Shaping a minibinder for the DinG exonuclease domain

A site that combines acidic side chains with exposed hydrophobic ones poses a double problem: a binder must replace the water it strips from the charges while fitting closely around the nonpolar groups. The exonuclease domain of the 3'-5' exonuclease DinG from Staphylococcus aureus presents such a site, and here a 72-residue helical minibinder is varied against it. All structures and effects described are model predictions, and none has been tested experimentally.

Target sequence: VVDLETTGNQLDFDDIIQIGITFVRNNQIIDTYHSMIRTNLEIPPFIQALTSIEENMLQQAPYFNQVAQEIYDKIKDCIFVAHNVDFDLNFIKKAFKDCNIQYRPKKVIDTLEIFKIAFPTDKSYQLSELAEAHGITLANAHRADEDAATTAKL

Starting design: MSLRNRILIMSDAERARVLRPLVEKALRHAKENGTRADVKREARMTKRYIRGQYGTNSPLDVVYQILDDEIN

In silico complex, binder last:
């Protein structure tokens, strides 16, 4: 399960500044990866507020090209999973492409779409209980959703 | 889970309630640390980001109005 932070949402103009990956096999977390990613772009104040990432946090971080091969080797054979998957997938694909790596996951799962199917209405559910159970389940689903897994686990 | 992703699964009313103080903090920071043009740019970029991530709907109108007041 992949969770990226970026300087914005424009693929051609924004950079990844943080990458978090949780690896799941057989419904268990088997590994994690986390890195801040250095950028030459300014981080907009709204992005700083949203992410709690400031420019000084990135001063010692690697550029993406310095960690690209390591990340690729870890994820190349995994199911790609993210909330609103097109955002994270498109950013990571472009970041790899800029490093001359073609990343083409064979299977992609959008956990936001799964969430919408499981809870098909905008009603808050009984949902303060389900959102608290889902908050606990989101911690567990966060681990499962943050992790690449076989199809049978998801 | 990142705050960006938590906002994705919120109701429209909750999303607006969470986003509003973040927008106000960002604009205050831009006003304290930049020119009027910098504030307008921040407001435009923030509006583009929120629209792209969370869409447009009635509860978000207050958030967009705050941003539009700085753009115009």
């Amino acid at each position: 399960v992949v969770d990226l932070e970026t300087t914005g949402n424009q693929l051609d103009f924004d950079d990844i500044i943080q990458i978090g990956i949780t690896f799941v096999r057989n419904n268990q977390i088997i590994d994690t990866y986390h890195s801040m990613i250095r950028t030459n772009l300014e981080i907009p104040p709204f992005i700083q507020a949203l992410t709690s990432i400031e420019e000084n946090m990135l001063q010692q971080a690697p550029y993406f090209n310095q960690v690209a091969q390591e990340i690729y080797d870890k994820i190349k054979d995994c199911i790609f999973v993210a909330h609103n998957v097109d955002f994270d997938l498109n950013f990571i694909k472009k970041a790899f492409k800029d490093c001359n790596i073609q990343y083409r996951p064979k299977k992609v799962i959008d956990t936001l779409e799964i969430f919408k199917i499981a809870f098909p209405t905008d009603k808050s559910y009984q949902l303060s209980e389900l959102a608290e159970a889902h908050g606990i389940t989101l911690a567990n689903a966060h681990r499962a959703d943050e992790d690449a897994a076989t199809t049978a686990k998801l | 889970m990142s705050l960006r992703n938590r906002i994705l699964i919120m109701s429209d009313a909750e999303r607006a309630r969470v986003l509003r103080p973040l927008v106000e903090k960002a604009l205050r920071h831009a006003k304290e640390n930049g020119t009027r043009a910098d504030v307008k740019r921040e407001a435009r970029m923030t509006k583009r980001y929120i629209r792209g991530q969370y869409g447009t709907n009635s509860p978000l109108d207050v958030v967009y109005q705050i941003l539009d007041d700085e753009i115009n």

At the outset, the binder's N-terminus and helix 1 meet the target's acidic D3, E5 and D88, which form salt bridges with binder R4. Helices 2 and 3 surround target F46 and its neighbours. Substitutions always refer to the binder, and each variant is built on the best design so far.

The first variant combines M1→Y and Q53→V. Per the model, binding moves sharply downward relative to the starting design. At the N-terminus, tyrosine keeps methionine's contact with target H83 and adds others, including hydrogen bonds to target D147 and T151. However, binder S2 loses its side-chain hydrogen bond to target D3. In helix 3, valine gives up glutamine's contact with target F87, and binder R48 and Y49 lose their backbone bonds to target N9. The new contacts apparently cannot pay for those displaced.

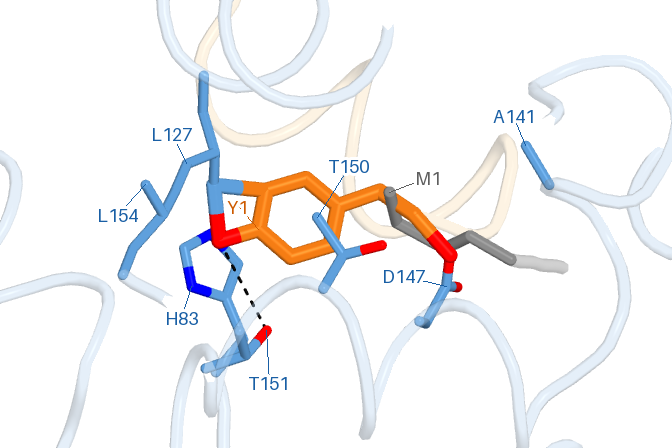
M1→Y with target H83, L127, D147, T150 and T151, showing the old side chain in gray, the new in orange and target residues in blue. These views use one predicted model apiece and draw its polar contacts as dashes; the text follows the consensus of the predictions, so the two can differ.

With M45→W, T46→M and I50→M, all in helix 3, the binder is expected to bind less tightly. Tryptophan extends position 45's reach from target P44 to F46 and I47, and binder M46 still meets target F46. Position 50 loses its hold on that ring, however, and the bond from binder S2 to target D3 again disappears. The added bulk may shift the whole binder.

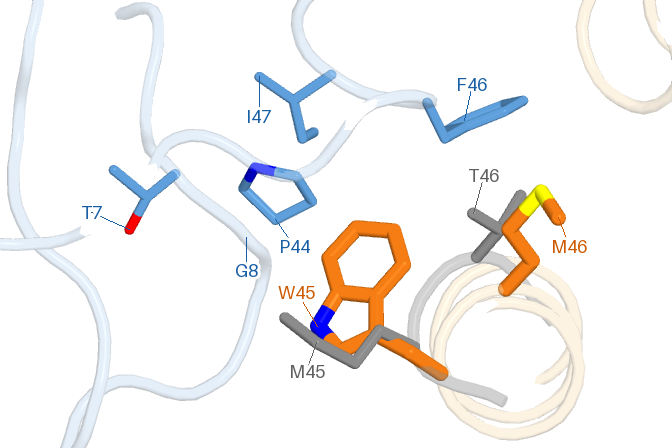
M45→W and T46→M beside target P44, F46 and I47.

The next variant carries L22→I in helix 2 with T46→A and Y49→F in helix 3. Its predicted affinity seems about the same as that of the starting design, which is retained. All three new side chains touch the same target residues as before, F46 among them, although position 49 loses its backbone bond to target N9. This patch appears to tolerate modest nonpolar replacements.

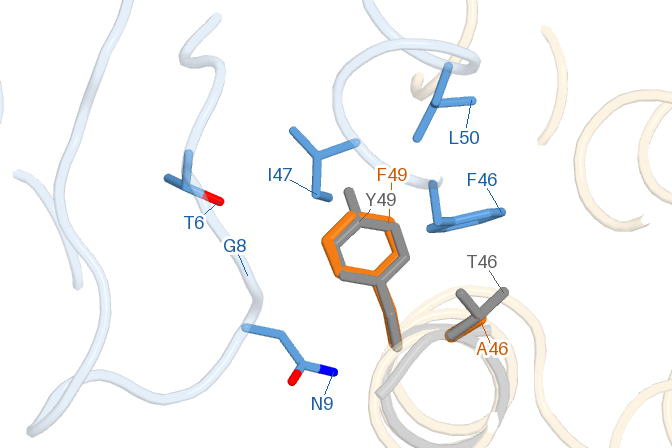
Y49→F and T46→A with target G8, N9, F46, I47 and L50.

For S2→H with R48→N, the predicted effect on affinity is strongly detrimental. Serine, just before helix 1, bonds to target D3 through both backbone and side chain. Histidine keeps a side-chain bond and reaches target Q18, but loses the backbone bond. In helix 3, the shorter asparagine gives up arginine's packing against target Q10. Either loss could matter.

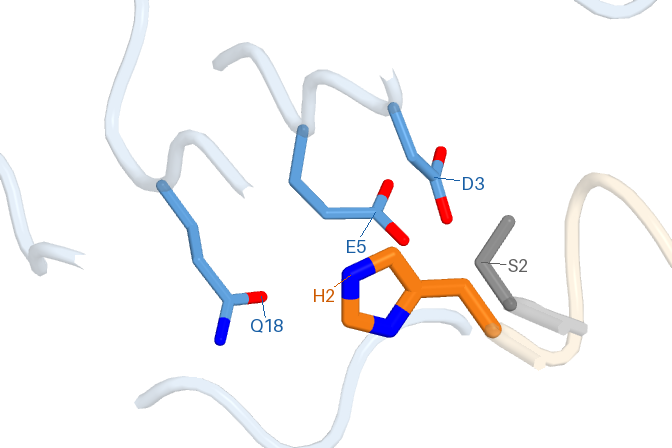
S2→H beside target D3, E5 and Q18.

After S2→A, L8→F and R48→N, modelled binding falls far below that of the best design so far. Alanine has no hydroxyl to offer target D3, and asparagine only grazes target N9. In helix 1, phenylalanine settles against target H83 and N84, which leucine only brushed, while contacts with target F87 and F115 vanish elsewhere. The lost polar bonds are a plausible cause, but a joint result cannot condemn each substitution.

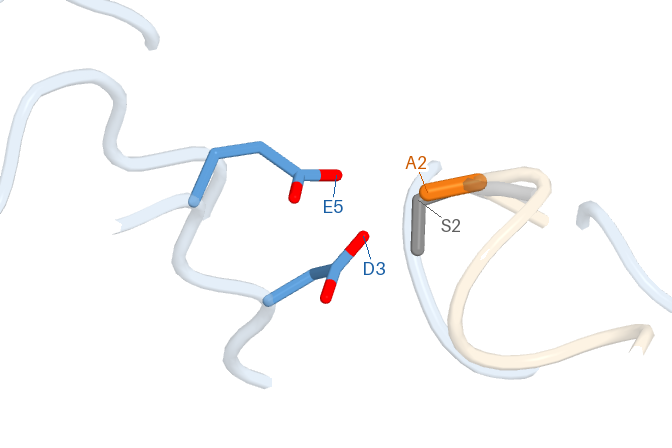
S2→A beside target D3 and E5.

With V23→Y, R41→H and Y49→Q, the binder is expected to bind much less tightly. The model cannot place it reliably, so only the old contacts offer clues. Binder V23 and Y49 both lay against target F46, whereas R41 hardly reached the target. Crowding that ring from helix 2 while removing its aromatic partner in helix 3 could spoil the fit.

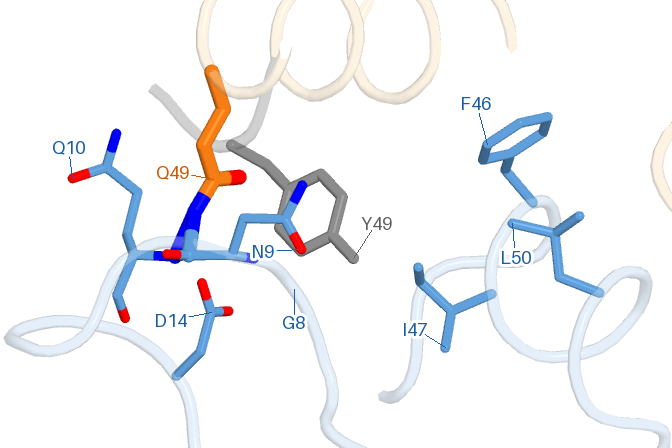
Y49→Q with target G8, N9, F46, I47 and L50.

The variant with S2→N, A26→W and R41→H appears to have a far lower computed affinity than the best design so far, and its position on the target is uncertain. Binder S2 bonded to target D3, and A26 in helix 2 lay against target P45 and F46. Where alanine already makes contact, there is probably little room for tryptophan.

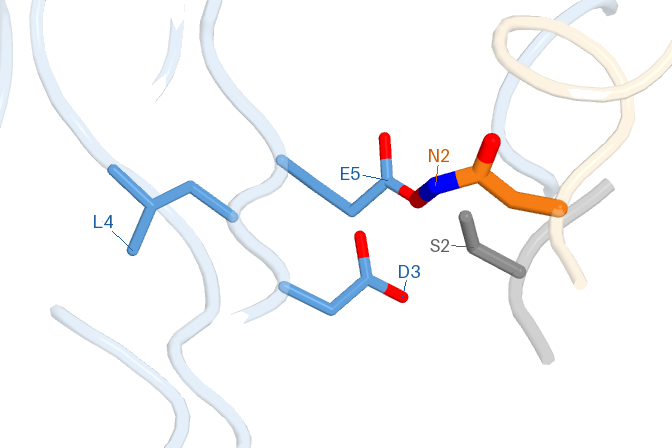
S2→N with target D3, L4 and E5.

The modelled effect of E42→W, T46→M and I50→R on affinity is severely detrimental, and no dependable arrangement emerges. All three original helix 3 residues engaged target F46, the glutamate by hydrogen bonding to its backbone. Tryptophan cannot accept such a bond, and arginine brings charge to a nonpolar contact, so either may contribute.

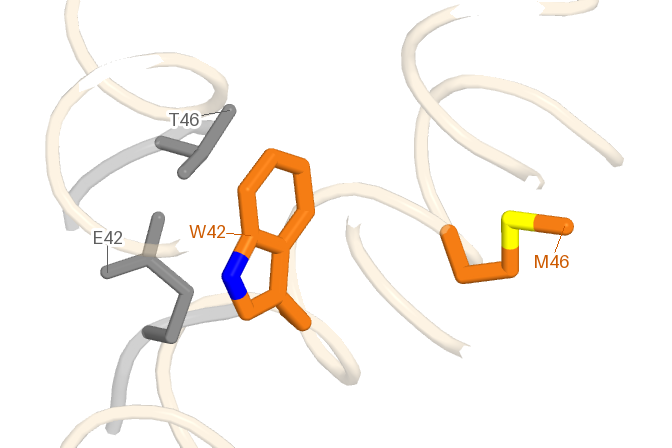
E42→W and T46→M, with the old binder laid onto the new pose and no target residue near enough to draw.

After L22→Y, I50→F and Q53→V, binding moves steeply downward according to the model, which settles on no clear placement. Leucine formerly fitted against target F46, A49 and L50, isoleucine against target F46, and glutamine against target F87. The larger rings may overfill the space around target F46.

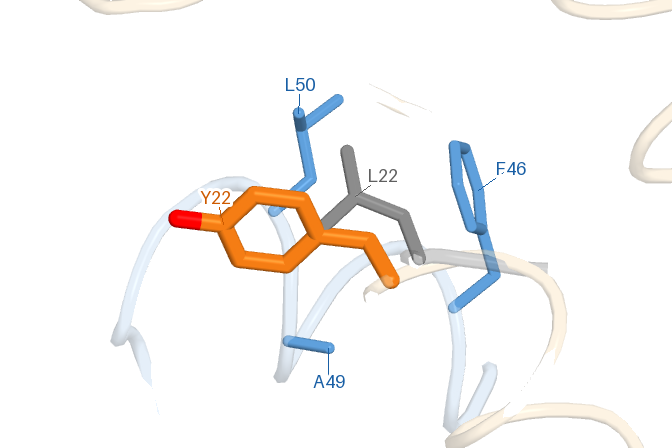
L22→Y with target F46, A49 and L50.

With L3→R and Y49→F, the binder is expected to bind slightly more tightly. In helix 1, arginine preserves leucine's packing against target L50 and adds a hydrogen bond to the backbone of target A49, as suits a side chain with a nonpolar stem and a polar tip. Phenylalanine keeps tyrosine's contacts, suggesting that the hydroxyl is dispensable. The new bond may explain the gain, though neither substitution is tested alone. Both are carried forward.

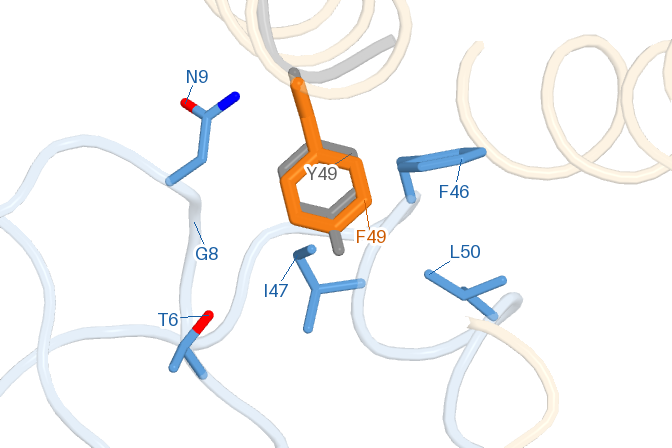
Y49→F among target G8, N9, F46, I47 and L50.

The next variant adds L8→F, I9→D and Q53→M, and its predicted affinity is higher than that of the best design so far. In helix 1, phenylalanine retains target H83 and L112 and adds N84. Aspartate trades isoleucine's packing against target F115 for a hydrogen bond to target H83. In helix 3, methionine keeps target F87 and also reaches N9. These gains seem to outweigh binder R48's lost hydrogen bonds to target N9 and Q10, and all three substitutions are kept. L8→F also appeared in a much poorer variant, a reminder to judge a substitution in light of its companions.

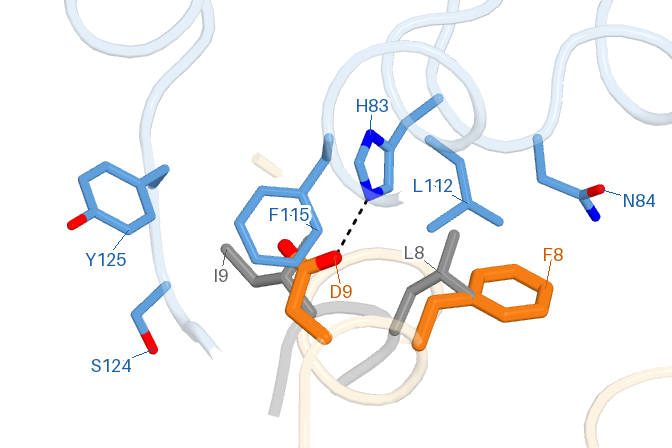
L8→F and I9→D with target H83, N84, L112 and F115.

For P21→E, N57→S and E70→D, the computed effect on affinity is beneficial. These positions lie in helix 2, a loop and helix 4, respectively, and none touches the target steadily before or after. The contacts do not explain the gain. All three substitutions are carried forward.

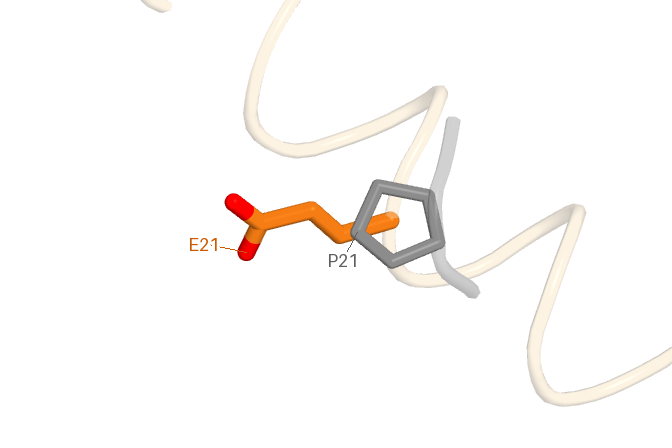
P21→E, with no target residue near enough to draw.

After D9→N and H29→Y, modelled binding moves neither appreciably up nor down. Asparagine keeps the hydrogen bond to target H83, and its backbone gains bonds to target S124 and Q126. In helix 2, tyrosine rests on target P45 as histidine did. Binder position 9 may therefore need no negative charge. Neither substitution is adopted.

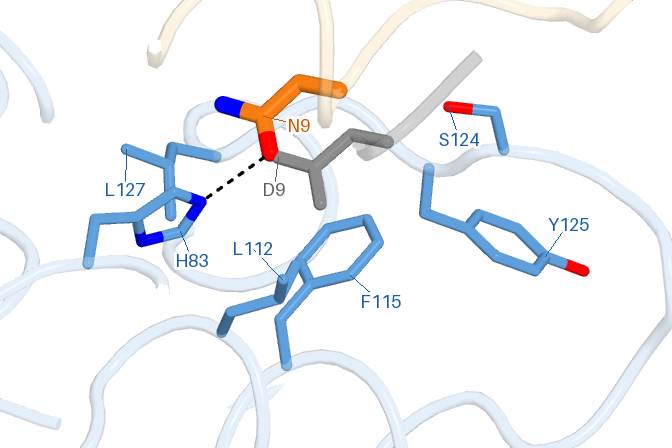
D9→N with target H83, L112, F115 and S124.

With S2→R and N5→Y, the binder is expected to bind far less tightly. Arginine forms salt bridges with target D3 and E5 but loses serine's backbone bond to D3. In helix 1, tyrosine gives up asparagine's hydrogen bond to target D3, packing against it and bonding to the backbone of target V2 instead. Complementary charge seemingly cannot make up for disturbing a compact polar network.

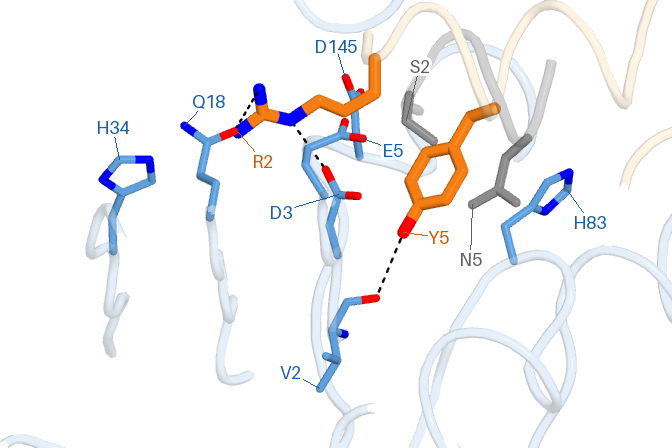
S2→R and N5→Y with target V2, D3, E5, Q18, H83 and D145.

The best design overall carries L3→R, L8→F, I9→D, P21→E, Y49→F, Q53→M, N57→S and E70→D. It is predicted to bind far better than the starting design, with a confidently modelled interface.

Final design: MSRRNRIFDMSDAERARVLRELVEKALRHAKENGTRADVKREARMTKRFIRGMYGTSSPLDVVYQILDDDIN

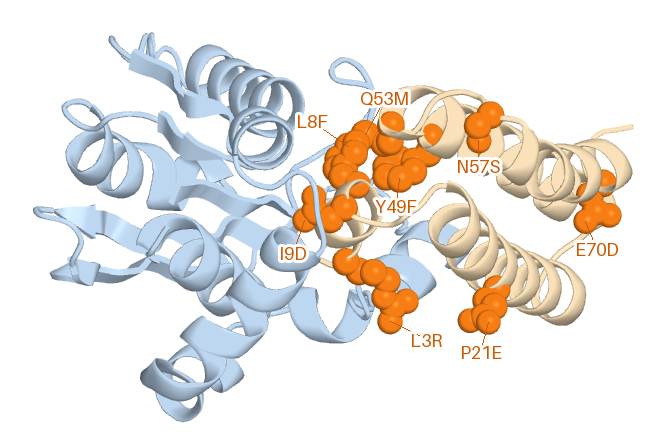
The whole final complex, with the target in pale blue, the binder in pale orange and side chains that differ from the start as orange spheres.

At the acidic patch, the predictions favor small polar residues, binder S2 and N5, hydrogen bonded to target D3. Binder R4, never varied, forms salt bridges with target D3 and D88. Nearby, they favor an aromatic ring at binder position 8 and a hydrogen-bonding side chain at 9, both against target H83. Long, flexible side chains suit binder position 3, where arginine reaches target A49 and L50, and position 53, where methionine spans target N9 and F87.

Around target F46, the predictions favor a close, mostly nonpolar lining from binder L22, V23, A26, T46 and I50, with an aromatic ring at 49 and binder E42 bonding to the target backbone. They disfavor variants that replace binder S2, crowd this lining, or put glutamine at 49 or arginine at 50, although each such substitution comes with others. Above all, they favor adding contacts while leaving the hydrogen bonds to target D3 and the fit around target F46 intact.